# Minibinder design against the lineage-specific thermal regulator protein

The target was the lineage-specific thermal regulator protein.

Target sequence: MPPSGDAPRVDVLPGTLEIIVLRVLATMGAQHAYGVAARIEQAADDAIRLNQGTLYPALVRLEQKGWIKGTWQTTENNREAKYYAITKAGTRGLAEQSEWWQRSAALVNRLLTDDAQ

Starting binder sequence: ELEALVDRMDPRLGREIVNAAYFALDYFEGHEGASRASRELERALDRFHDAVRRGRPLREPYRGFVRAFEAFVREYPEYEEPLLRGVRAIVAQ

Structure prediction before any mutation:
């Protein structure tokens, strides 16, 4: 039973955060970094905490690959924020990485649980 | 460290750091609630952001942001490394 205020969280597996980010942006459309983090945390029922030390490097890597594109917009509070949108290359990358992940996960699950799939 | 960037500070780098710092601030306040230290950090960050937007000299407002961040992390040490990781990713671009 985890401690109340500091319950252990599920870590995102290496390499999967970028897939998850791409999926969020493909589903929601353009979004700023905190919006992406909040959506992931909400979808995970708060089992994952995504601070900027985890999320921001993933956003930088995705942008460097050309899989997302950042544009600067003024927010409600007259702040500037960078909004990220998935690109066509990112959509192809998401599809390829999702397929690879699904096949890999199915293999691991079969080996560990011997499920009737 | 953040202070090491004073001599490299320009509007392009400043915009990225401002974006990362507002994310960190919004994340903190969304999970912990606002505190005196986070409000002081926000005021310093707003001044730095204004200098970036208006093309004004950046050295003093950036140092003001750094001082406020250092005061903030003395109270909330667990929030230091997440911002530094974000800034390192920005600088490595």
């Amino acid at each position: 039973m985890p401690p109340s205020g500091d319950a252990p969280r599920v870590d995102v597996l290496p390499g999967t955060l970028e897939i998850i980010v791409l999926r969020v942006l493909a589903t929601m459309g353009a979004q700023h970094a905190y919006g992406v983090a909040a959506r992931i945390e909400q979808a995970a029922d708060d089992a994952i905490r995504l601070n900027q030390g985890t999320l921001y490097p993933a956003l930088v890597r995705l942008e460097q690959k050309g899989w997302i594109k950042g544009t600067w917009q003024t927010t409600e509070n007259n702040r500037e924020a960078k909004y990220y949108a998935i690109t066509k290359a990112g959509t192809r990358g998401l599809a390829e990485q999702s397929e690879w992940w699904q096949r890999s996960a199915a293999l691991v699950n079969r080996l560990l649980t011997d499920d009737a799939q | 460290e953040l202070e090491a960037l004073v001599d490299r500070m320009d509007p392009r780098l400043g915009r990225e750091i401002v974006n990362a710092a507002y994310f960190a601030l919004d994340y903190f306040e969304g999970h912990e609630g606002a505190s005196r230290a986070s409000r002081e950090l926000e005021r310093a960050l707003d001044r730095f952001h204004d200098a970036v937007r208006r093309g004004r000299p950046l050295r003093e407002p950036y140092r003001g942001f750094v001082r406020a961040f250092e005061a903030f992390v003395r109270e909330y040490p667990e929030y230091e490394e997440p911002l530094l990781r974000g800034v390192r990713a920005i600088v490595a671009q």

All structures and effects on binding described here were computed, so they are best read as plausible estimates and not as measurements.

## Along the binder's second helix

The R15A/I90V mutant was predicted to interact more weakly with the target than the starting design did, and was dropped. Binder Arg15, in helix 2, had rested against target Trp72 and formed a salt bridge with target Glu80. Alanine lost the bridge and only grazed the ring. In binder helix 5, Val90 still met target Tyr56, as isoleucine had. The lost arginine contacts were the more obvious explanation, but neither replacement was tested alone.

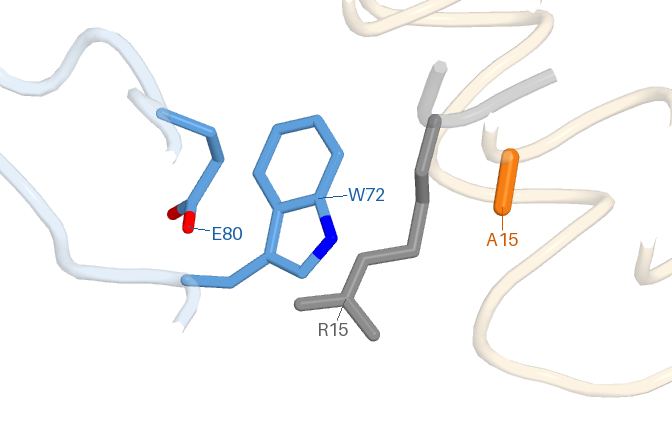
R15A beside target Trp72 and Glu80, with the old side chain in gray, the new one in orange and target residues in blue. The close-ups each come from a single predicted structure, whose polar contacts are dashed; the description keeps to bonds found in a majority of the models.

The G30A mutant's predicted affinity increased, making it the best design so far. Binder Gly30, in helix 2, had hardly reached target Tyr34, whereas the alanine methyl group sat against it. The backbone of binder Ala20 also gained a hydrogen bond to target Gln52. Alanine probably filled a small gap, and it may also have steadied the helix, since it favors that conformation more than glycine does.

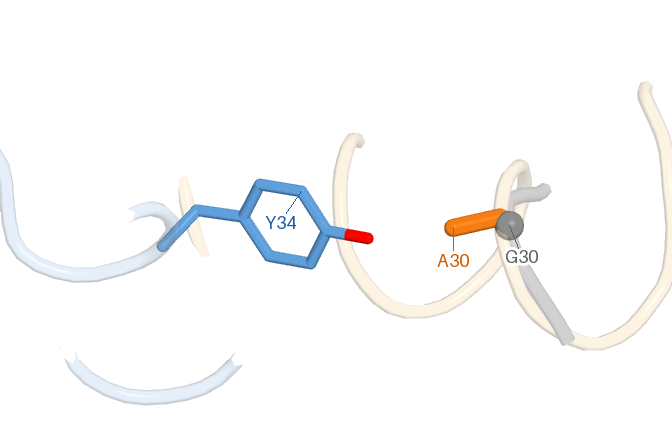
G30A beside target Tyr34.

In silico, E16R sharply lowered affinity relative to the G30A design and was discarded. Binder Glu16, in helix 2, had formed a salt bridge with target Lys82. Arginine would put a positive charge opposite that lysine, likely turning attraction into repulsion. The mutant could not be placed reliably on the target, so its own contacts were unknown.

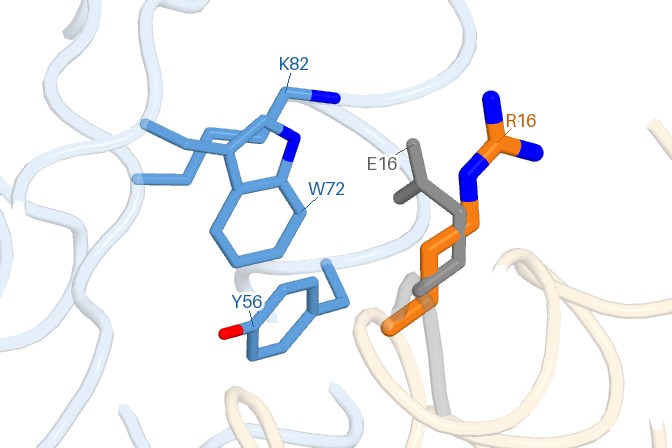
E16R with target Tyr56, Trp72 and Lys82.

## The pocket between target Tyr34 and Tyr56, and its surroundings

In the model, R15M/F23W/A92S/Q93N left the binder far less sticky than the best design so far, and it was not kept. Binder Phe23, in helix 2, had occupied a pocket lined by target Ala33, Tyr34, Ala37, Gln52, Leu55 and Tyr56, where tryptophan would need more room. Methionine could not retain binder Arg15's salt bridge. At the binder's C-terminus, Ala92 had made no lasting contact and Gln93 had touched target Val60. With no dependable binding arrangement, the blame could not be divided.

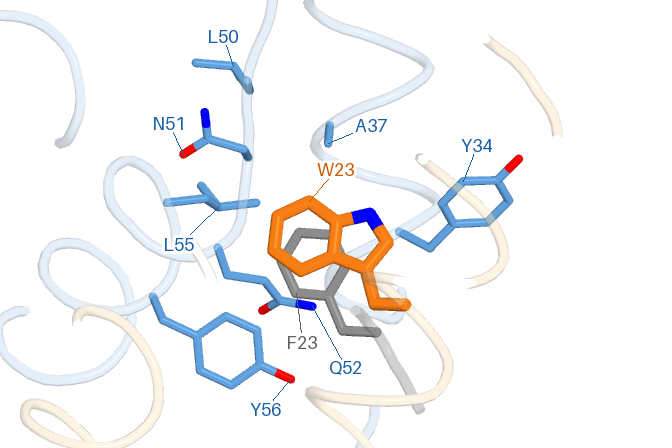
F23W with target Tyr34, Ala37, Leu50, Asn51, Gln52, Leu55 and Tyr56.

The modelled interaction of R15M/Y27L/E42D/A89I lost a great deal of strength, and this mutant was also set aside. Binder Tyr27 had lain against target Tyr34, Leu50 and Asn51, hydrogen-bonding to Glu41 and the Leu50 backbone, which a leucine side chain cannot do. Binder Ala89, in helix 5, had fitted against target Pro57 and Val60, where isoleucine might be crowded. Binder Glu42 had only brushed target Arg79, and the Arg15 bridge was again removed. The complex was too uncertain to separate these effects.

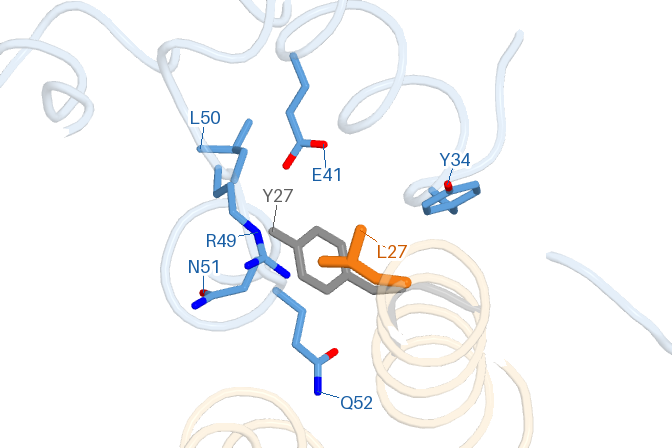
Y27L, laid onto the earlier design's pose, with target Tyr34, Glu41, Arg49, Leu50, Asn51 and Gln52.

The F23L mutant's computed affinity was roughly maintained, and the G30A design remained the best so far. Binder Leu23 still reached target Ala33, Tyr34, Leu55 and Tyr56, but no longer Ala37 or Gln52. Neighboring contacts shifted, with binder Tyr27 now meeting target Gln52 instead of Leu50. The pocket apparently accepted a smaller hydrophobic side chain and did not require an aromatic ring.

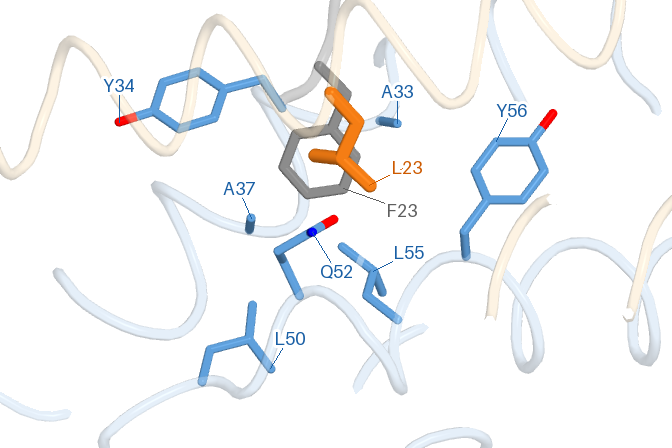
F23L with target Ala33, Tyr34, Ala37, Leu50, Gln52, Leu55 and Tyr56.

F23W alone was expected to lower affinity greatly and was not carried forward. Binder Trp23 touched much the same pocket as phenylalanine, trading target Ala37 for Asn51. Next to it, binder Tyr27 lost its hydrogen bond to target Glu41 and its contact with Leu50. Given that leucine was tolerated, the larger indole probably overfilled the pocket. This replacement could have been enough to explain the earlier mutant that contained it.

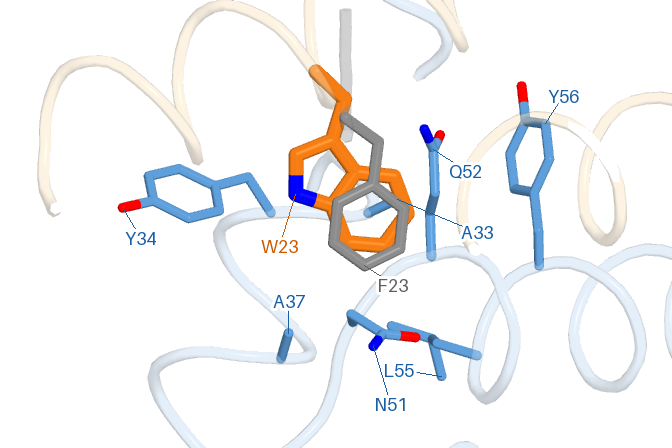
F23W with target Ala33, Tyr34, Ala37, Asn51, Gln52, Leu55 and Tyr56.

A24G/A89N made the binder much less sticky in the prediction, with no trustworthy placement on the target, and was rejected. Binder Ala24 had only skimmed target Gln52, but glycine there could have loosened helix 2. Asparagine at binder position 89 would bring a larger, polar group against the nonpolar target Pro57 and Val60. Either replacement could have been responsible.

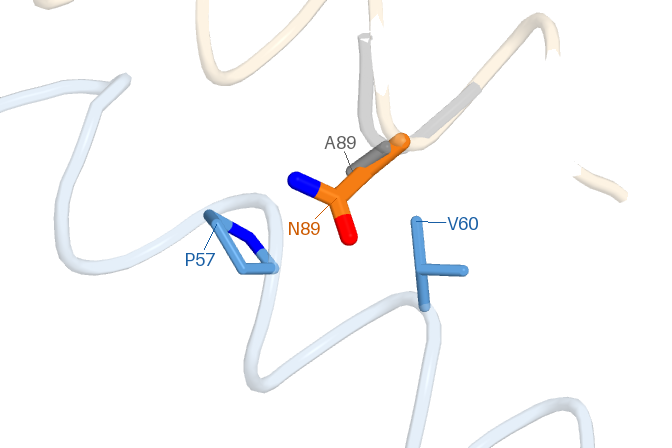
A89N beside target Pro57 and Val60.

The A30V mutant was predicted to form a weaker interaction, so alanine stayed. Binder Val30 still contacted target Tyr34, but the hydrogen bonds from binder Tyr27 to target Glu41 and from the binder Ala20 backbone to target Gln52 disappeared. With alanine ahead of both glycine and valine, the site seemed to suit just a methyl group. Valine's branching may have been awkward for the gap or for the helix itself.

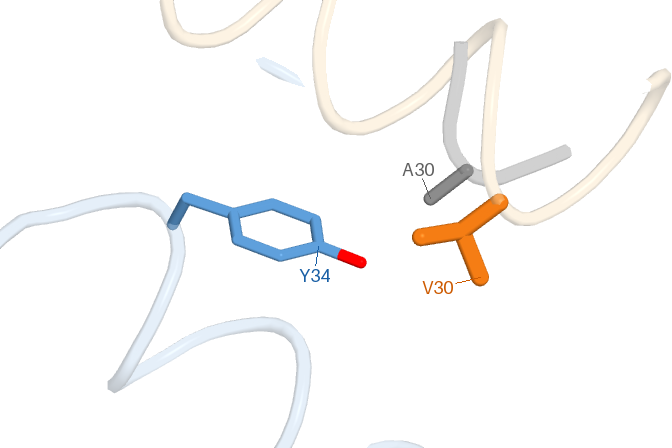
A30V beside target Tyr34.

## Around target Arg79 and Glu80

The E32V/R53M mutant's modelled affinity decreased, and neither replacement was retained. Binder Glu32, in helix 2, had lightly touched target Arg49, while valine made no consistent contact. In binder helix 3, Met53 leaned on target Glu80 just as arginine had. Both replacements removed a charge near an oppositely charged target residue, so weaker electrostatic attraction was a possible cause, although neither original residue had formed a salt bridge there.

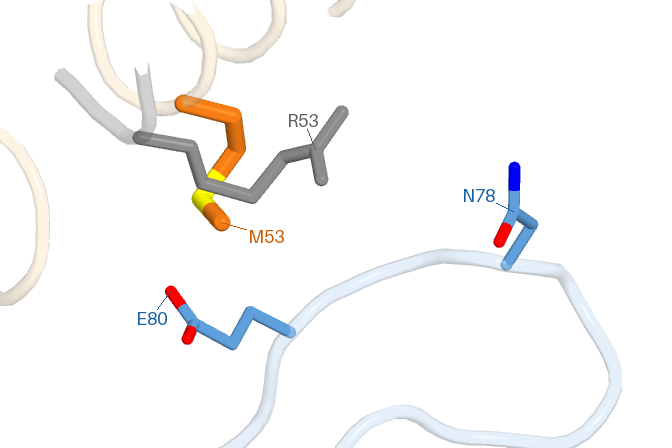
R53M beside target Asn78 and Glu80.

In silico, R53G also lowered affinity, leaving the best design so far unchanged. Glycine gave up binder Arg53's contact with target Glu80, and binder Tyr27 lost contacts with target Tyr34 and Glu41. A new salt bridge between binder Asp46 and target Arg79 did not compensate. Loss of positive charge would fit both mutants at this position, though glycine could also have destabilized helix 3.

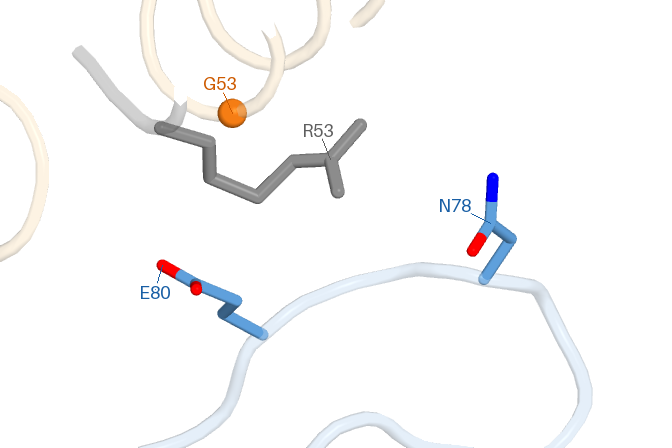
R53G beside target Asn78 and Glu80.

Y22W/H49Y rendered the binder stickier in the model and was added to G30A as the best design so far. Binder Trp22, in helix 2, lay against target Arg79 as tyrosine had, offering a broader ring to the positively charged side chain. In helix 3, binder His49 had touched target Arg79 and Glu80. Tyrosine kept the Arg79 contact and hydrogen-bonded to the backbone of target Asn78 and Glu80. Binder Asp46 also gained a salt bridge with that arginine. The larger aromatics plausibly held this strand more snugly, but their separate contributions were unknown.

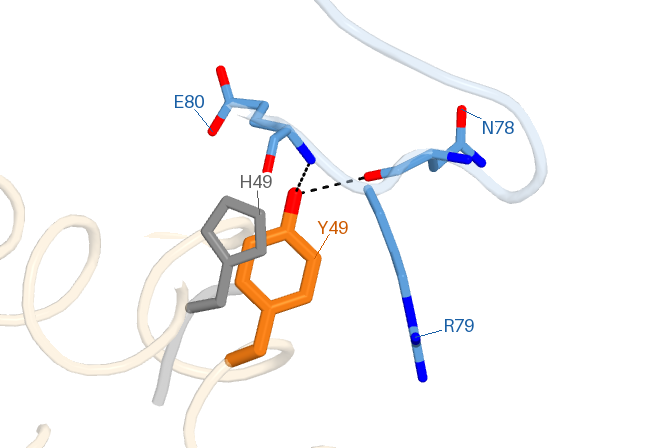
H49Y with target Asn78, Arg79 and Glu80.

The predicted interaction of D10N/E42R/R85E/I90L lost strength against this new best design, and the mutant was dropped. Binder Glu42, in helix 3, had been at the edge of target Arg79, and arginine placed a like charge close to it. In binder helix 5, Glu85 and Leu90 preserved their predecessors' contacts with target Gly53 and Tyr56, respectively. Binder loop position 10 made no stable contact in either form. Repulsion was the clearest suspect, although it was not isolated.

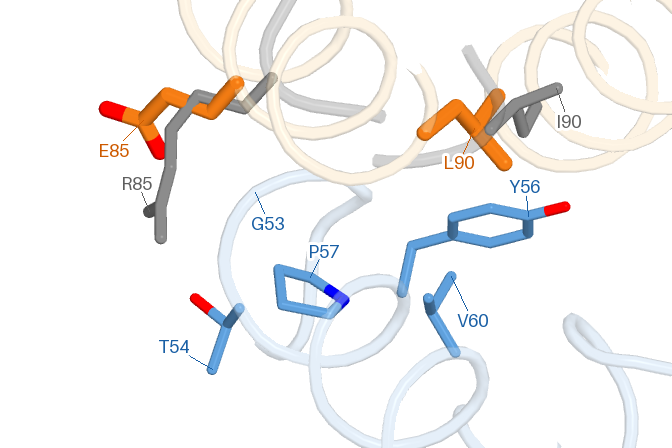
R85E and I90L with target Gly53, Thr54, Tyr56, Pro57 and Val60.

## Near target Tyr56, Pro57 and Lys82

The E16Y/A24Y mutant's computed affinity fell steeply, and it was discarded. Binder Glu16 had touched target Trp72 and paired with Lys82, a salt bridge that tyrosine could not reproduce. At binder position 24, a bulky ring replaced a methyl group near target Gln52 and may not have fitted. The predicted placement was unreliable, so both explanations remained tentative.

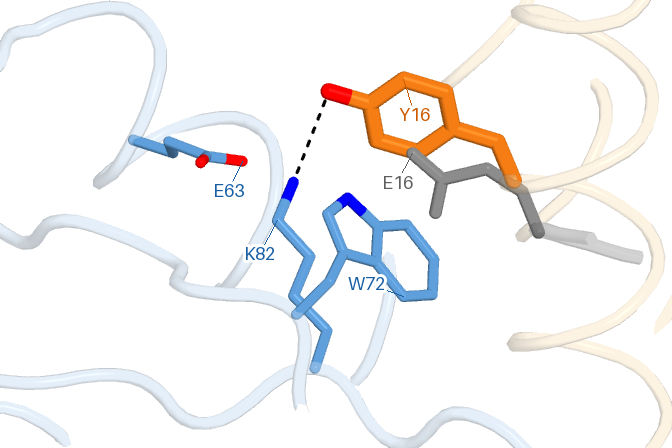
E16Y with target Glu63, Trp72 and Lys82.

A89G/Q93S was expected to reduce affinity substantially and was not kept. Binder Ala89 had rested on target Pro57, and Gln93 on target Val60. Gly89 only grazed Val60, while Ser93 made slight contact with Val60 and Gln64. Shortening both side chains apparently loosened the binder's C-terminus from this target helix, and glycine may have frayed helix 5.

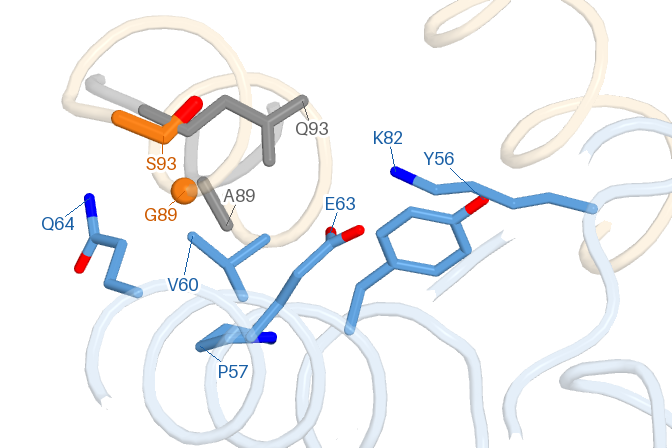
Q93S and A89G with target Tyr56, Pro57, Val60, Glu63, Gln64 and Lys82.

In the model, E16M/A89P left the binder far less sticky, and it was likewise rejected. Methionine removed the charge that paired binder Glu16 with target Lys82. Proline, lacking a backbone amide hydrogen, probably distorted binder helix 5 where Ala89 had met target Pro57. No convincing complex emerged to show which mattered more.

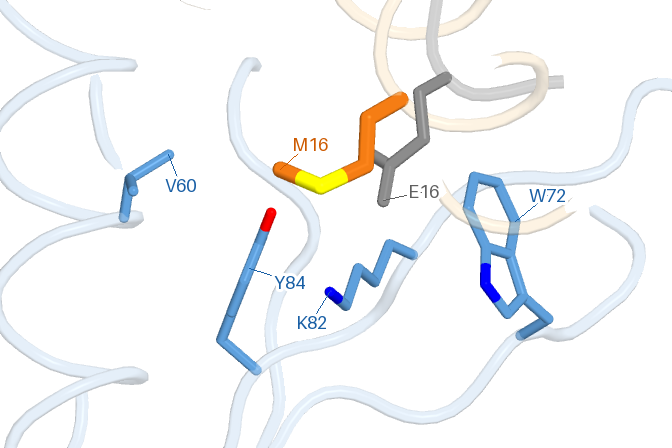
E16M with target Val60, Trp72, Lys82 and Tyr84.

The E16F/Y27R/R53K/R85Q mutant's interaction was predicted to be much weaker, so the best design so far stood. Phenylalanine again removed binder Glu16's salt bridge. Binder Tyr27 had lain against target Leu50 and Asn51, and arginine exchanged its ring for a flexible, charged chain. The other replacements affected binder Arg53's marginal contact with target Asn78 and binder Arg85's contact with target Gly53. The mutant's position on the target was too doubtful to identify a single cause.

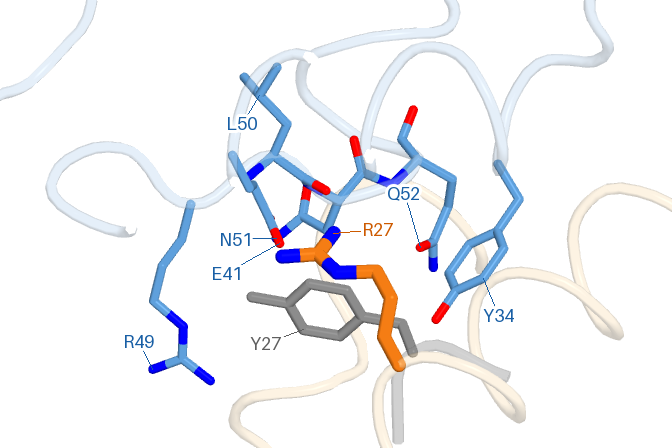
Y27R, laid onto the earlier design's pose, with target Tyr34, Glu41, Arg49, Leu50, Asn51 and Gln52.

The A20L/E29K/D46A/R74D mutant's predicted affinity increased, and all its replacements were kept. Binder Ala20, in helix 2, had touched target Tyr56, whereas leucine reached both Tyr56 and Gln52. Binder Glu16 and Asn19 gained hydrogen bonds to that tyrosine. Binder positions 29 and 74 had no persistent target contact before or after. Ala46 gave up the salt bridge to target Arg79, which was therefore dispensable in this combination. Better filling by Leu20 was the likeliest source of the gain, but no mutant tested it alone.

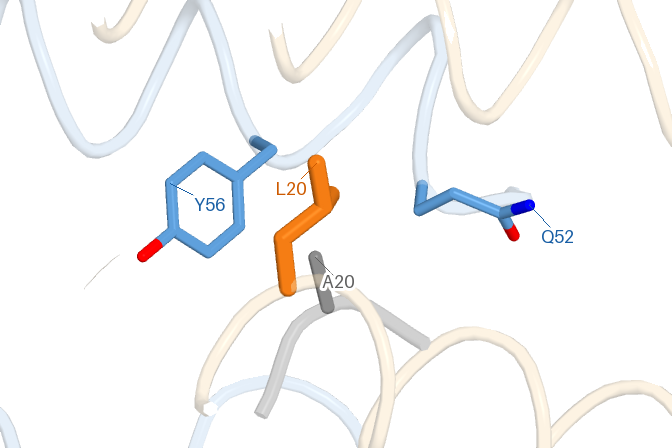
A20L beside target Gln52 and Tyr56.

## The whole interface

The best design overall was A20L/Y22W/E29K/G30A/D46A/H49Y/R74D. It had a confidently modelled interface and was predicted to bind far better than the starting design.

Final binder sequence: ELEALVDRMDPRLGREIVNLAWFALDYFKAHEGASRASRELERALARFYDAVRRGRPLREPYRGFVRAFEAFVDEYPEYEEPLLRGVRAIVAQ

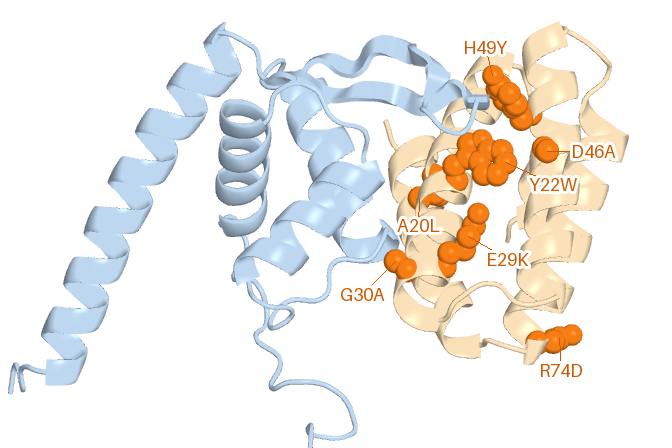
The final complex, with the target in pale blue, the binder in pale orange and side chains that differ from the start as orange spheres.

The predictions favored an interface carried by binder helix 2, with closely matched side-chain sizes. The central pocket accepted phenylalanine or leucine at binder position 23, but not tryptophan. Alanine suited binder position 30 against target Tyr34, and leucine at 20, against target Gln52 and Tyr56, belonged to an improved combination. Binder Ala24 and Tyr27 were safest left alone, although they were only replaced alongside other residues. The Tyr27 hydrogen bond to target Glu41 was absent from the final model, so it did not appear essential.

Along the target's strands, the models favored complementary charges: binder Glu16 opposite Lys82, Arg15 and Arg53 near Glu80, and Asp26, never varied, opposite Arg79. Binder Asn19, also untested, hydrogen-bonded to target Tyr56, Tyr84 and the Lys82 backbone. Binder Trp22 and Tyr49 were favored as a pair around target Arg79 and Glu80. At the binder's C-terminus, Ala89, Ile90 and Gln93 met target Pro57, Tyr56 and Val60, respectively.

The predictions argued against overfilling binder positions 23 and 30, giving up the acid at 16, and bringing positive charge toward target Lys82 or, less certainly, Arg79. Mutants that introduced glycine or proline into the contacting helices all fared worse, as did every combination that replaced binder Ala89.